Stepwise Replacements in an Antibody Against a Bacterial Biotin/Lipoyl Attachment Protein

The target was a biotin/lipoyl attachment protein from bacteria.
Target sequence: MATTEVTSEVIGSVWKVEKAAGDALAEGDLIMILESMKMEIPVEAPVAGTLSELKVAPEDSVEEDQVLCLIES
Starting antibody, with the heavy and light chains each numbered sequentially from the first residue: VH: QVQLQQSGTELKKPGASVKISCKATGYSFRLSYMEWIKQRPGHGLEWIGEIFIYNGKTNYNENFKGKATFTANTSSNTVYMQLSSLTSEDSAVYYCARQGPPYPLTYWGQGTLVTVSA VL: DIVMTQSQKFMSTSVGDRVSVTCKASQNIRDYLAWYQEKPGQSPKTLIYSATSRHSGVPDRFTGSASGTDFTLTITNVQSEDLAEYFCQQYYGGTLTFGGGTKLEIK

A model of the two together, with the target as the first chain:
């Protein structure tokens, strides 16, 4: 059992969240979309697992390297 | 320079169907929500629904369930709306519009006139 | 369903005047409110988003404001090219709904 932290690669905000806590994830699945400089930035699952926690919601500001969600695999 | 180019005017008979296209250029719209909007004279603007281009997920206004069906071809950056069982009430201008941050309807297509007459 | 009401269907004004177009939401939508301008024969254009933020290229004479569920688009120093229909639109929930529109005529 492993916990993977999914972090932001950009400074920006959360545009939309496409998954919920408890959802099953395949590697590459879209979890959420960030906005940075008016561009949509995908946040995709780096590993398969279960989305155990969302730490952000739509409209939240995010910083580079901020943890956005956790995946249990 | 984002552009949304819609297919041309359609003249249809009652009971037919019609398929309107909306092609996006000048921007990757893989992560875009594409909205469809109906405008009749005297009735303002009605939201028909949306399609998320990434996965084809649709969300329809309850009033248009069974009337409108959205599809997408991501390789050609094109979305489609099919209207079924046309009646005179379906005569309208139909717009596609792109939802994107930070506001919902940044770019609009030029509109497609659909006329349904016997 | 969130209902957006524009109680004035038509308004008439003169060049140089100040006019306010109003819109009321049936519930709290925070600041998730946009204003669009539709000129005859053209597609709608975004004027205001987030209730008060001007879209790029929109003149300073267009101002959005909000008080609770009451939203206002104010046009100062009205110009002849402001002849259009103005729509408010909420994007708070999972649906988009529009006000019925207000046609602005310039004398």
Every structure and every effect on binding described here was computed by a structure prediction model, which scored the modelled interface; nothing was measured.

The first step combined three heavy-chain replacements: arginine in place of Tyr33, leucine in place of Phe52 and alanine in place of Pro102. Against the parent sequence, this variant was predicted to lose on affinity, so the parent was kept. In the parent, Tyr33 in CDR-H1 lay against target Lys16 and hydrogen-bonded to target Glu18, Phe52 in CDR-H2 covered Glu18, Leu30 and Ile33, and Pro102 in CDR-H3 only grazed Trp15. The model gave the variant no reliable placement. Arginine may have suited the site poorly because it put a positive charge near Lys16, but the three replacements could not be separated.

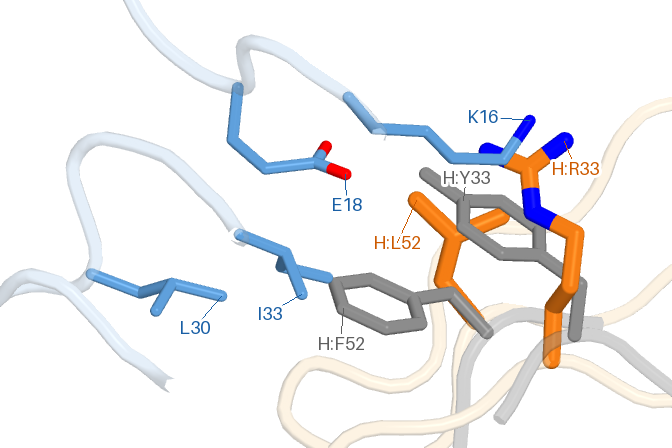
Heavy-chain arginine in place of Tyr33 and leucine in place of Phe52, with old side chains gray, new ones orange, and target Lys16, Glu18, Leu30 and Ile33 blue. Each close-up shows one of several predicted models, with close polar atoms joined by dashes; the discussion ignores those that don't recur across predictions.

The next step put asparagine in place of heavy Ser28, in CDR-H1, and tyrosine in place of light His55, in CDR-L2. In silico, the variant's affinity improved over the parent sequence, and both replacements were carried forward. Neither position held a lasting contact with the target before or after. The one recorded gain was elsewhere, a salt bridge between heavy Lys57 and target Glu18. That pairing of opposite charges may have helped, but the contacts did not show how the replacements led to it.

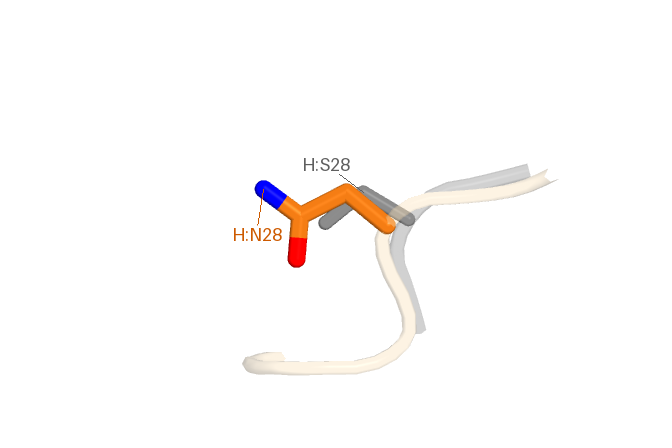
Heavy-chain asparagine in place of Ser28, with no target residue close enough to be drawn.

The following step placed glycine in place of heavy Tyr103, threonine in place of heavy Pro104 and lysine in place of light Tyr32. Binding to the target was what was examined, and the predicted result was a large loss relative to the parent sequence, which stayed in place. Tyr103, in CDR-H3, had hydrogen-bonded to target Lys38. Tyr32, in CDR-L1, had both hydrogen-bonded to target Glu59 and lain against it, while Pro104 had no lasting contact. No dependable pose was found for the variant. Lysine could in principle attract Glu59, but it lacked tyrosine's aromatic ring, which may have mattered; the blame could not be assigned.

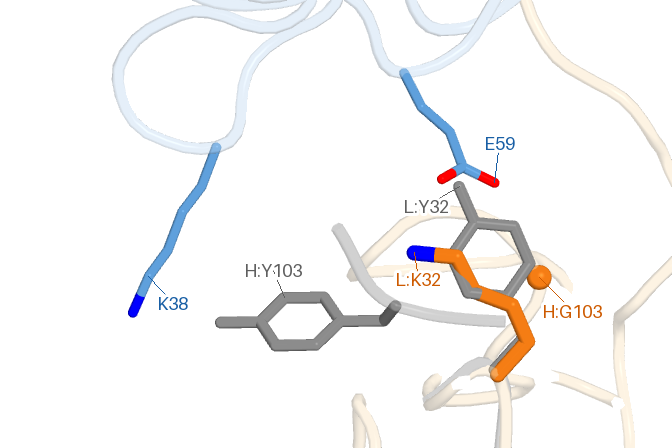
Light-chain lysine in place of Tyr32 and heavy-chain glycine in place of Tyr103, laid onto the parent's pose, with target Lys38 and Glu59.

Next came serine in place of heavy Tyr33 and glycine in place of heavy Gln99. With these, the binder appeared in the model to bind the target much less tightly, and the parent sequence was retained. Tyr33 had rested on target Trp15 and Lys16 and hydrogen-bonded to Glu18; Gln99, in CDR-H3, had covered Trp15 and hydrogen-bonded to Lys16. The variant's pose was too uncertain to read. Both new residues were much smaller, so lost contact surface was a likely cause, though the two effects remained entangled.

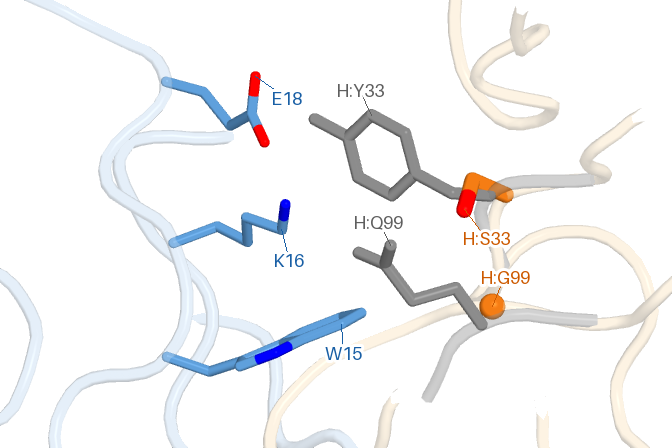
Heavy-chain serine in place of Tyr33 and glycine in place of Gln99, laid onto the parent's pose, with target Trp15, Lys16 and Glu18.

Glycine in place of heavy Tyr103 was then combined with asparagine in place of light Arg30 and aspartate in place of light Tyr49. What this set produced, where the target was concerned, was tighter predicted binding, and all three replacements were carried forward. Gly103 only skimmed target Trp15, giving up the tyrosine's hydrogen bond to Lys38, and Asn30, in CDR-L1, gave up the arginine's salt bridge with Glu59. Asp49, a framework residue, formed a new salt bridge with Lys38, as its negative charge would allow. Heavy Pro101 also reached Met39, while heavy Tyr27 lost its packing against Glu40, Gln99 its hydrogen bond to Lys16, and Pro102 its packing against Lys38. With contacts both won and lost, no single replacement could be credited.

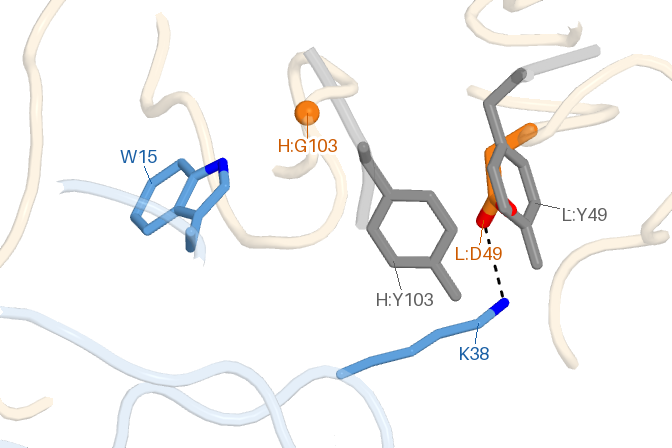
Heavy-chain glycine in place of Tyr103 and light-chain aspartate in place of Tyr49, with target Trp15 and Lys38.

A single replacement followed: glutamine in place of heavy Pro101, in CDR-H3. If it were adopted, the prediction was that the target would be held far more weakly, so the parent sequence stood. Pro101 had nestled among target Trp15, Glu35, Met39 and Glu40. With glutamine the model settled on no trustworthy arrangement. Proline is compact and nonpolar, and a longer, polar side chain probably fitted this crowded spot less well.

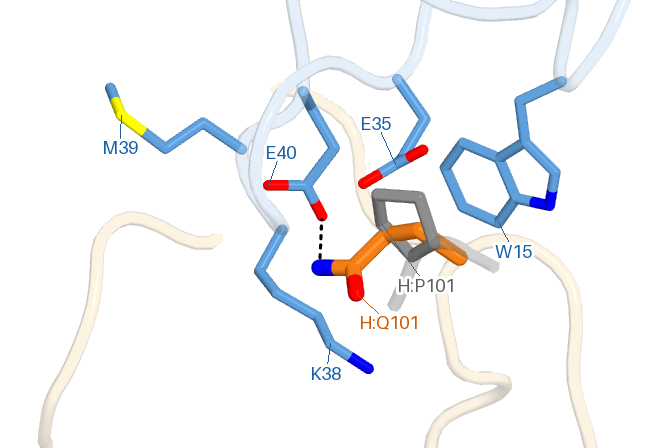
Heavy-chain glutamine in place of Pro101, with target Trp15, Glu35, Lys38, Met39 and Glu40.

Leucine in place of heavy Phe52, part of the first step, was now tried alone. Against the parent sequence, the variant was predicted to lose on affinity, and it was set aside. Phe52 had covered target Glu18, Leu30 and Ile33, whereas Leu52 made only slight contact with Glu18 and Leu30. Heavy Tyr54 gained a hydrogen bond to the backbone of Gly28, and Pro101 gained packing against Lys38, but the prediction still fell. Leucine is nonpolar too, so the smaller, non-aromatic surface was the likelier weakness.

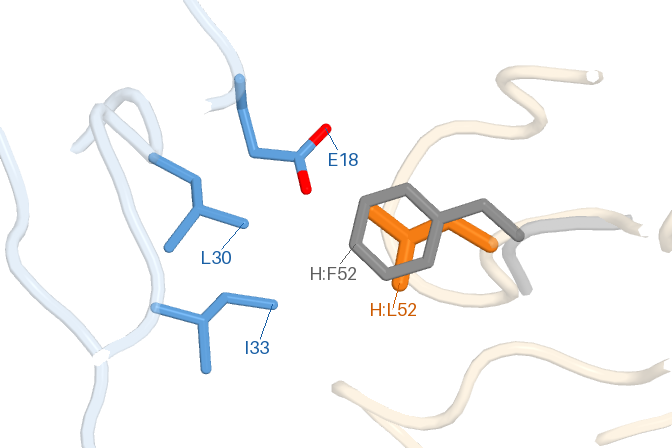
Heavy-chain leucine in place of Phe52, with target Glu18, Leu30 and Ile33.

Proline in place of heavy Arg98, in CDR-H3, was the next step. In silico, its affinity declined relative to the parent sequence, which was kept. Arg98 had formed a salt bridge with target Glu40, and Pro98 made no lasting contact at all. Around it, heavy Leu31 gained Ile33, heavy Glu50 formed a salt bridge with Lys16, and Lys57 hydrogen-bonded to the backbone of Val17. Tyr33 lost Trp15, Phe52 lost Ile33, and Tyr54 lost a hydrogen bond to the backbone of Leu30. Proline has neither charge nor a polar side chain to offer Glu40, which probably counted against it.

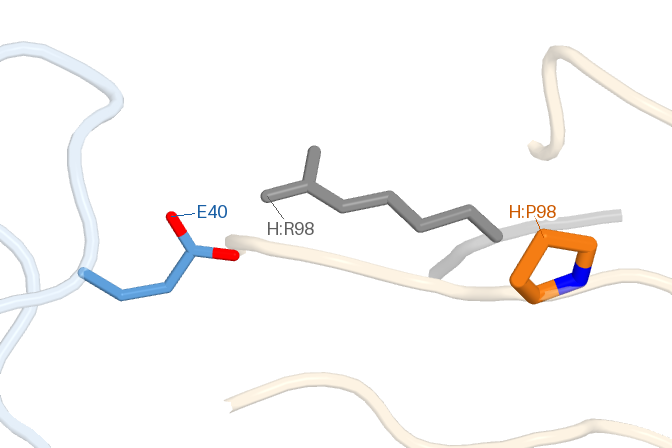
Heavy-chain proline in place of Arg98, with target Glu40.

Two light-chain replacements came together next: histidine in place of Tyr32 and tyrosine in place of Asp49. Binding to the target was examined, and the predicted result was rough parity with the parent sequence, which remained the reference. His32 kept both the hydrogen bond to target Glu59 and the packing against it. Tyr49 exchanged the salt bridge with Lys38 for a hydrogen bond and packing on the same residue. Heavy Tyr33 lost its contact with Trp15. The near tie probably reflected how well both partners on the target stayed engaged.

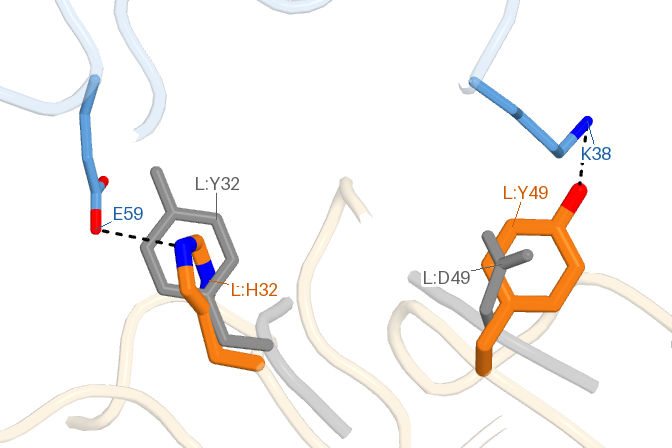
Light-chain histidine in place of Tyr32 and tyrosine in place of Asp49, with target Lys38 and Glu59.

The next step joined proline in place of heavy Gly100, tryptophan in place of light Tyr32 and leucine in place of light Tyr55. With them, the binder appeared in the model to bind the target far less tightly, and the parent sequence was kept. Gly100, in CDR-H3, had touched target Trp15 and Glu40 lightly, Tyr32 had hydrogen-bonded to and packed against Glu59, and Tyr55 had brushed Lys38. No firm pose emerged. Added bulk at Gly100 was one possible cause, but the step could not isolate it.

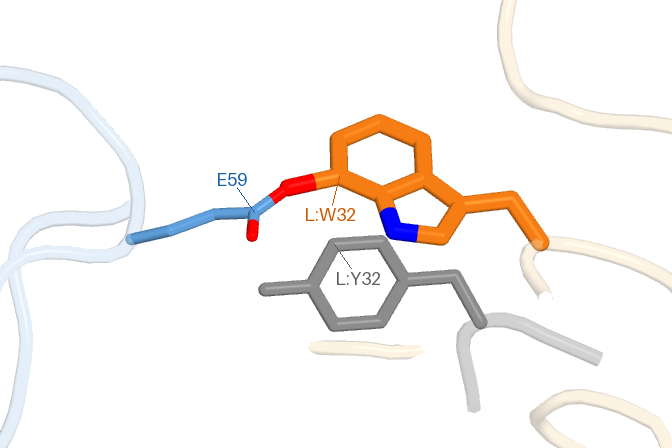
Light-chain tryptophan in place of Tyr32, with target Glu59.

Tyrosine in place of heavy Arg30 was then paired with tyrosine in place of heavy Gly100. What the pair produced, where the target was concerned, was much weaker predicted binding, and neither was adopted. Arg30, in CDR-H1, had formed a salt bridge with target Glu44, while Gly100 had made only light contact with Trp15 and Glu40. The variant had no reliable modelled pose. Uncharged tyrosine could not have replaced the salt bridge, a plausible part of the loss, but the larger residue at position 100 was equally open to suspicion.

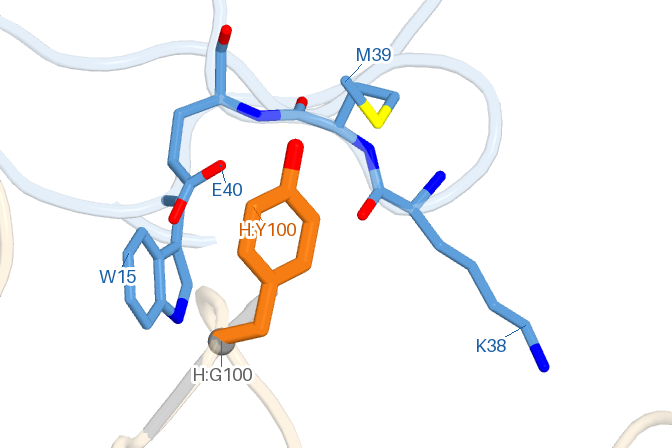
Heavy-chain tyrosine in place of Gly100, laid onto the parent's pose, with target Trp15, Lys38, Met39 and Glu40.

Tryptophan in place of heavy Pro101 and valine in place of heavy Pro102 were tested together. If they were adopted, the target was predicted to be held far more weakly, and the parent sequence was left unchanged. Pro101 had sat against target Trp15, Glu35, Met39 and Glu40; Pro102 had made slight contact with Trp15, Glu35 and Lys38. The model could not place the variant with confidence. Tryptophan is nonpolar but much larger than proline, so crowding was a reasonable inference, with any share due to valine unknown.

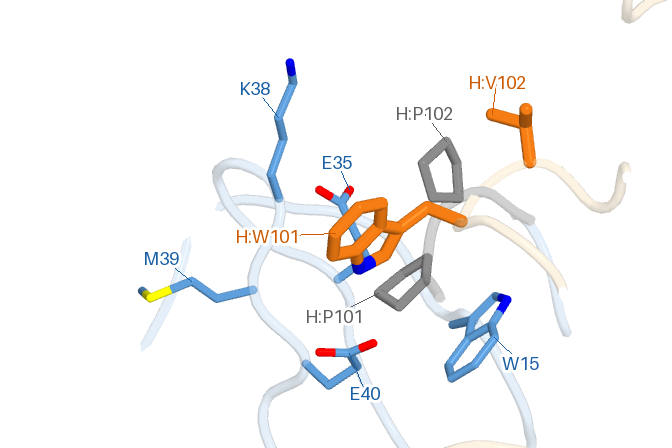
Heavy-chain tryptophan in place of Pro101 and valine in place of Pro102, with target Trp15, Glu35, Lys38, Met39 and Glu40.

Position 98 of the heavy chain was revisited with tyrosine in place of Arg98. Against the parent sequence, this variant was predicted to win on affinity, and Tyr98 was carried forward. The arginine's salt bridge with target Glu40 gave way to a hydrogen bond and packing on the same glutamate. Tyr27 regained its packing against Glu40, while Tyr33 lost Trp15 and Tyr54 lost its hydrogen bond to the backbone of Leu30. Tyrosine's combination of a polar hydroxyl and a broad ring probably suited Glu40.

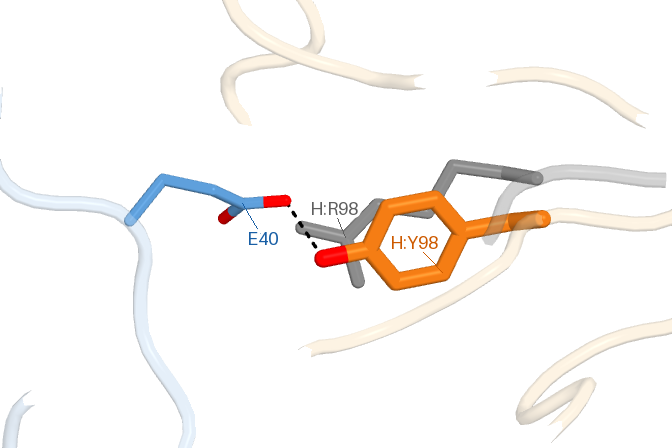
Heavy-chain tyrosine in place of Arg98, with target Glu40.

Three heavy-chain replacements followed: valine in place of Leu31, phenylalanine in place of Tyr33 and arginine in place of Gly103. In silico, affinity declined sharply relative to the parent sequence, which was retained. Val31 kept Leu31's contacts with target Leu30, Glu40 and Pro42 and added Ile33. Phe33 covered Trp15 and Lys16 but lost the hydrogen bond to Glu18, having no hydroxyl. Arg103 packed against Trp15 and formed a salt bridge with Glu59, Ser32 hydrogen-bonded to Glu40, and Tyr54 to the backbone of Leu30. With so many contacts gained, the one lost hydrogen bond did not fully explain so large a drop.

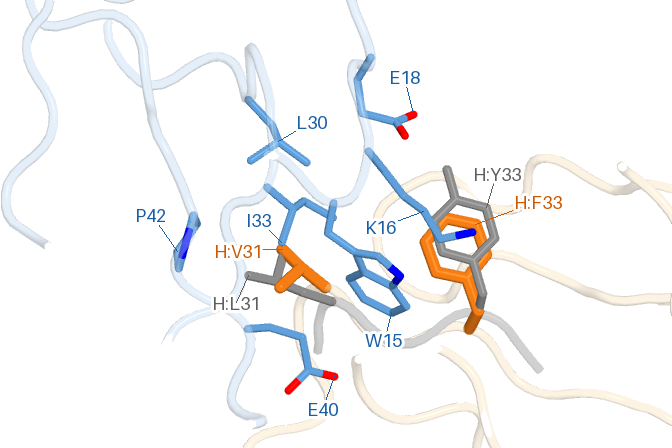
Heavy-chain valine in place of Leu31 and phenylalanine in place of Tyr33, with target Trp15, Lys16, Glu18, Leu30, Ile33, Glu40 and Pro42.

Asparagine in place of light Asp31, in CDR-L1, was examined for its binding to the target, and the predicted result was approximate parity with the parent sequence, which was kept. Neither residue held a lasting contact with the target, so removing the negative charge there probably had little to act on.

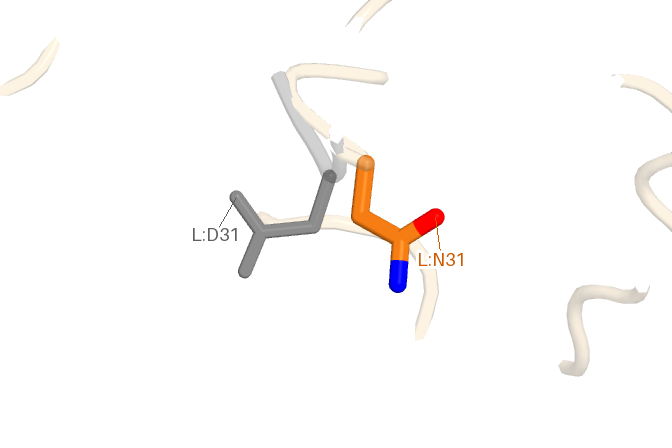
Light-chain asparagine in place of Asp31, with no target residue close enough to be drawn.

Leucine in place of heavy Arg30 was next combined with methionine in place of heavy Tyr33. With both, the binder appeared in the model to bind the target far less tightly, and the parent sequence stood. Leu30 lost the salt bridge with target Glu44. Met33 still lay against Lys16 but lost the hydrogen bond to Glu18, and Lys57 lost its salt bridge with Glu18. Leu31 gained Ile33. The loss of polar and charged pairings to target glutamates probably outweighed that nonpolar gain, though the two replacements could not be ranked.

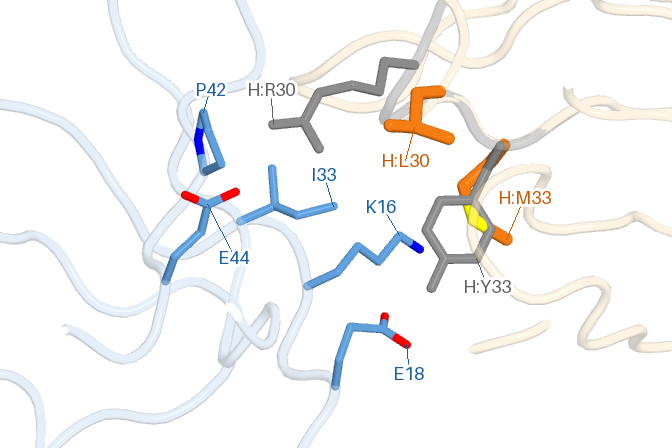
Heavy-chain methionine in place of Tyr33 and leucine in place of Arg30, with target Lys16, Glu18, Ile33, Pro42 and Glu44.

Another heavy-chain set comprised glutamine in place of Tyr33, arginine in place of Tyr98 and phenylalanine in place of Pro101. What it produced, where the target was concerned, was much weaker predicted binding, and none of it was adopted. Tyr33 had engaged target Lys16 and Glu18, Tyr98 had engaged Glu40, and Pro101 had rested on Trp15, Glu35, Met39 and Glu40. The model offered no reliable pose. Arg98 had been present in earlier parent sequences, so its return alone seemed unlikely to account for the whole collapse.

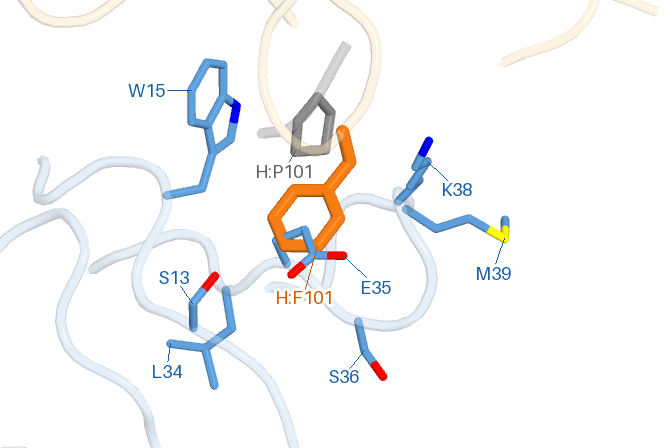
Heavy-chain phenylalanine in place of Pro101, laid onto the parent's pose, with target Ser13, Trp15, Leu34, Glu35, Ser36, Lys38 and Met39.

Leucine in place of heavy Tyr27, in CDR-H1, was tried alone. If it were adopted, the target was predicted to be held far more weakly, so the parent sequence was kept. Tyr27 had hydrogen-bonded to target Glu40 and packed against it; Leu27 kept no lasting contact. Leucine has no polar group to offer a glutamate, a likely reason for the loss.

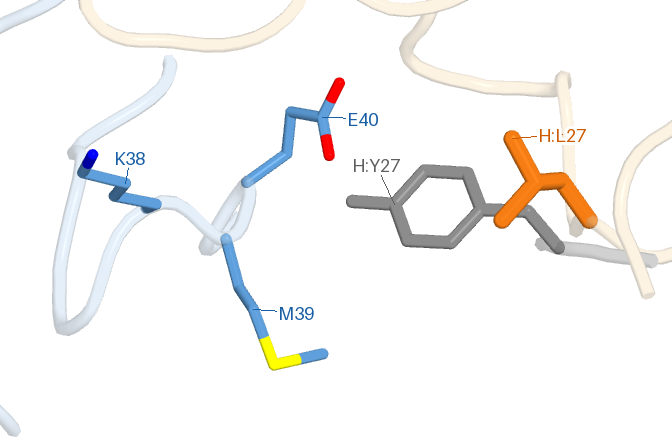
Heavy-chain leucine in place of Tyr27, with target Lys38, Met39 and Glu40.

The best sequence overall was therefore the one adopted with Tyr98, and its predicted binding was far better than that of the starting antibody. It carried heavy Asn28, Tyr98 and Gly103, and light Asn30, Asp49 and Tyr55.
Best sequence, heavy and light chains: VH: QVQLQQSGTELKKPGASVKISCKATGYNFRLSYMEWIKQRPGHGLEWIGEIFIYNGKTNYNENFKGKATFTANTSSNTVYMQLSSLTSEDSAVYYCAYQGPPGPLTYWGQGTLVTVSA VL: DIVMTQSQKFMSTSVGDRVSVTCKASQNINDYLAWYQEKPGQSPKTLIDSATSRYSGVPDRFTGSASGTDFTLTITNVQSEDLAEYFCQQYYGGTLTFGGGTKLEIK

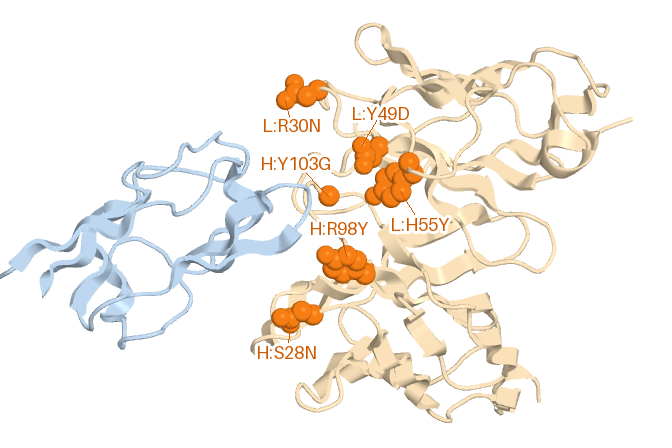
The whole final complex, with the target pale blue, the binder pale orange, and the side chains that differ from the start shown as orange spheres.

Taken together, the predictions favored a binder that met the target's glutamates with tyrosines and positive charges and covered its nonpolar patches with well-fitted nonpolar side chains. The clearest lessons came from single replacements in the heavy chain. Position 27 favored tyrosine over leucine, facing target Glu40. Position 98, facing the same glutamate, favored tyrosine over arginine, and arginine over proline. Position 52 favored phenylalanine over leucine, against Glu18, Leu30 and Ile33. Position 101 favored proline over polar glutamine, and the bulkier tryptophan and phenylalanine also appeared only in losing combinations.

Other lessons were less certain because replacements came together. Tyr33 was best kept, since arginine, serine, phenylalanine, methionine and glutamine all belonged to losing sets; none offered both its ring and its hydroxyl. Arg30 was best kept as a positive charge facing Glu44, and Gly100 was best kept small. Gln99, against Trp15, was a sensible residue to retain, though glycine there was tested only alongside a change at Tyr33.

The light chain appeared more tolerant in places. Position 32 accepted tyrosine or histidine opposite Glu59, while lysine and tryptophan appeared only in losing sets. Position 49 accepted aspartate or tyrosine opposite Lys38, although tyrosine was compared only alongside His32. Position 31 made no lasting contact and tolerated asparagine. The predictions therefore favored avoiding nonpolar replacements opposite the glutamates, bulk in the tight parts of CDR-H3, and the assumption that more contacts must mean tighter binding.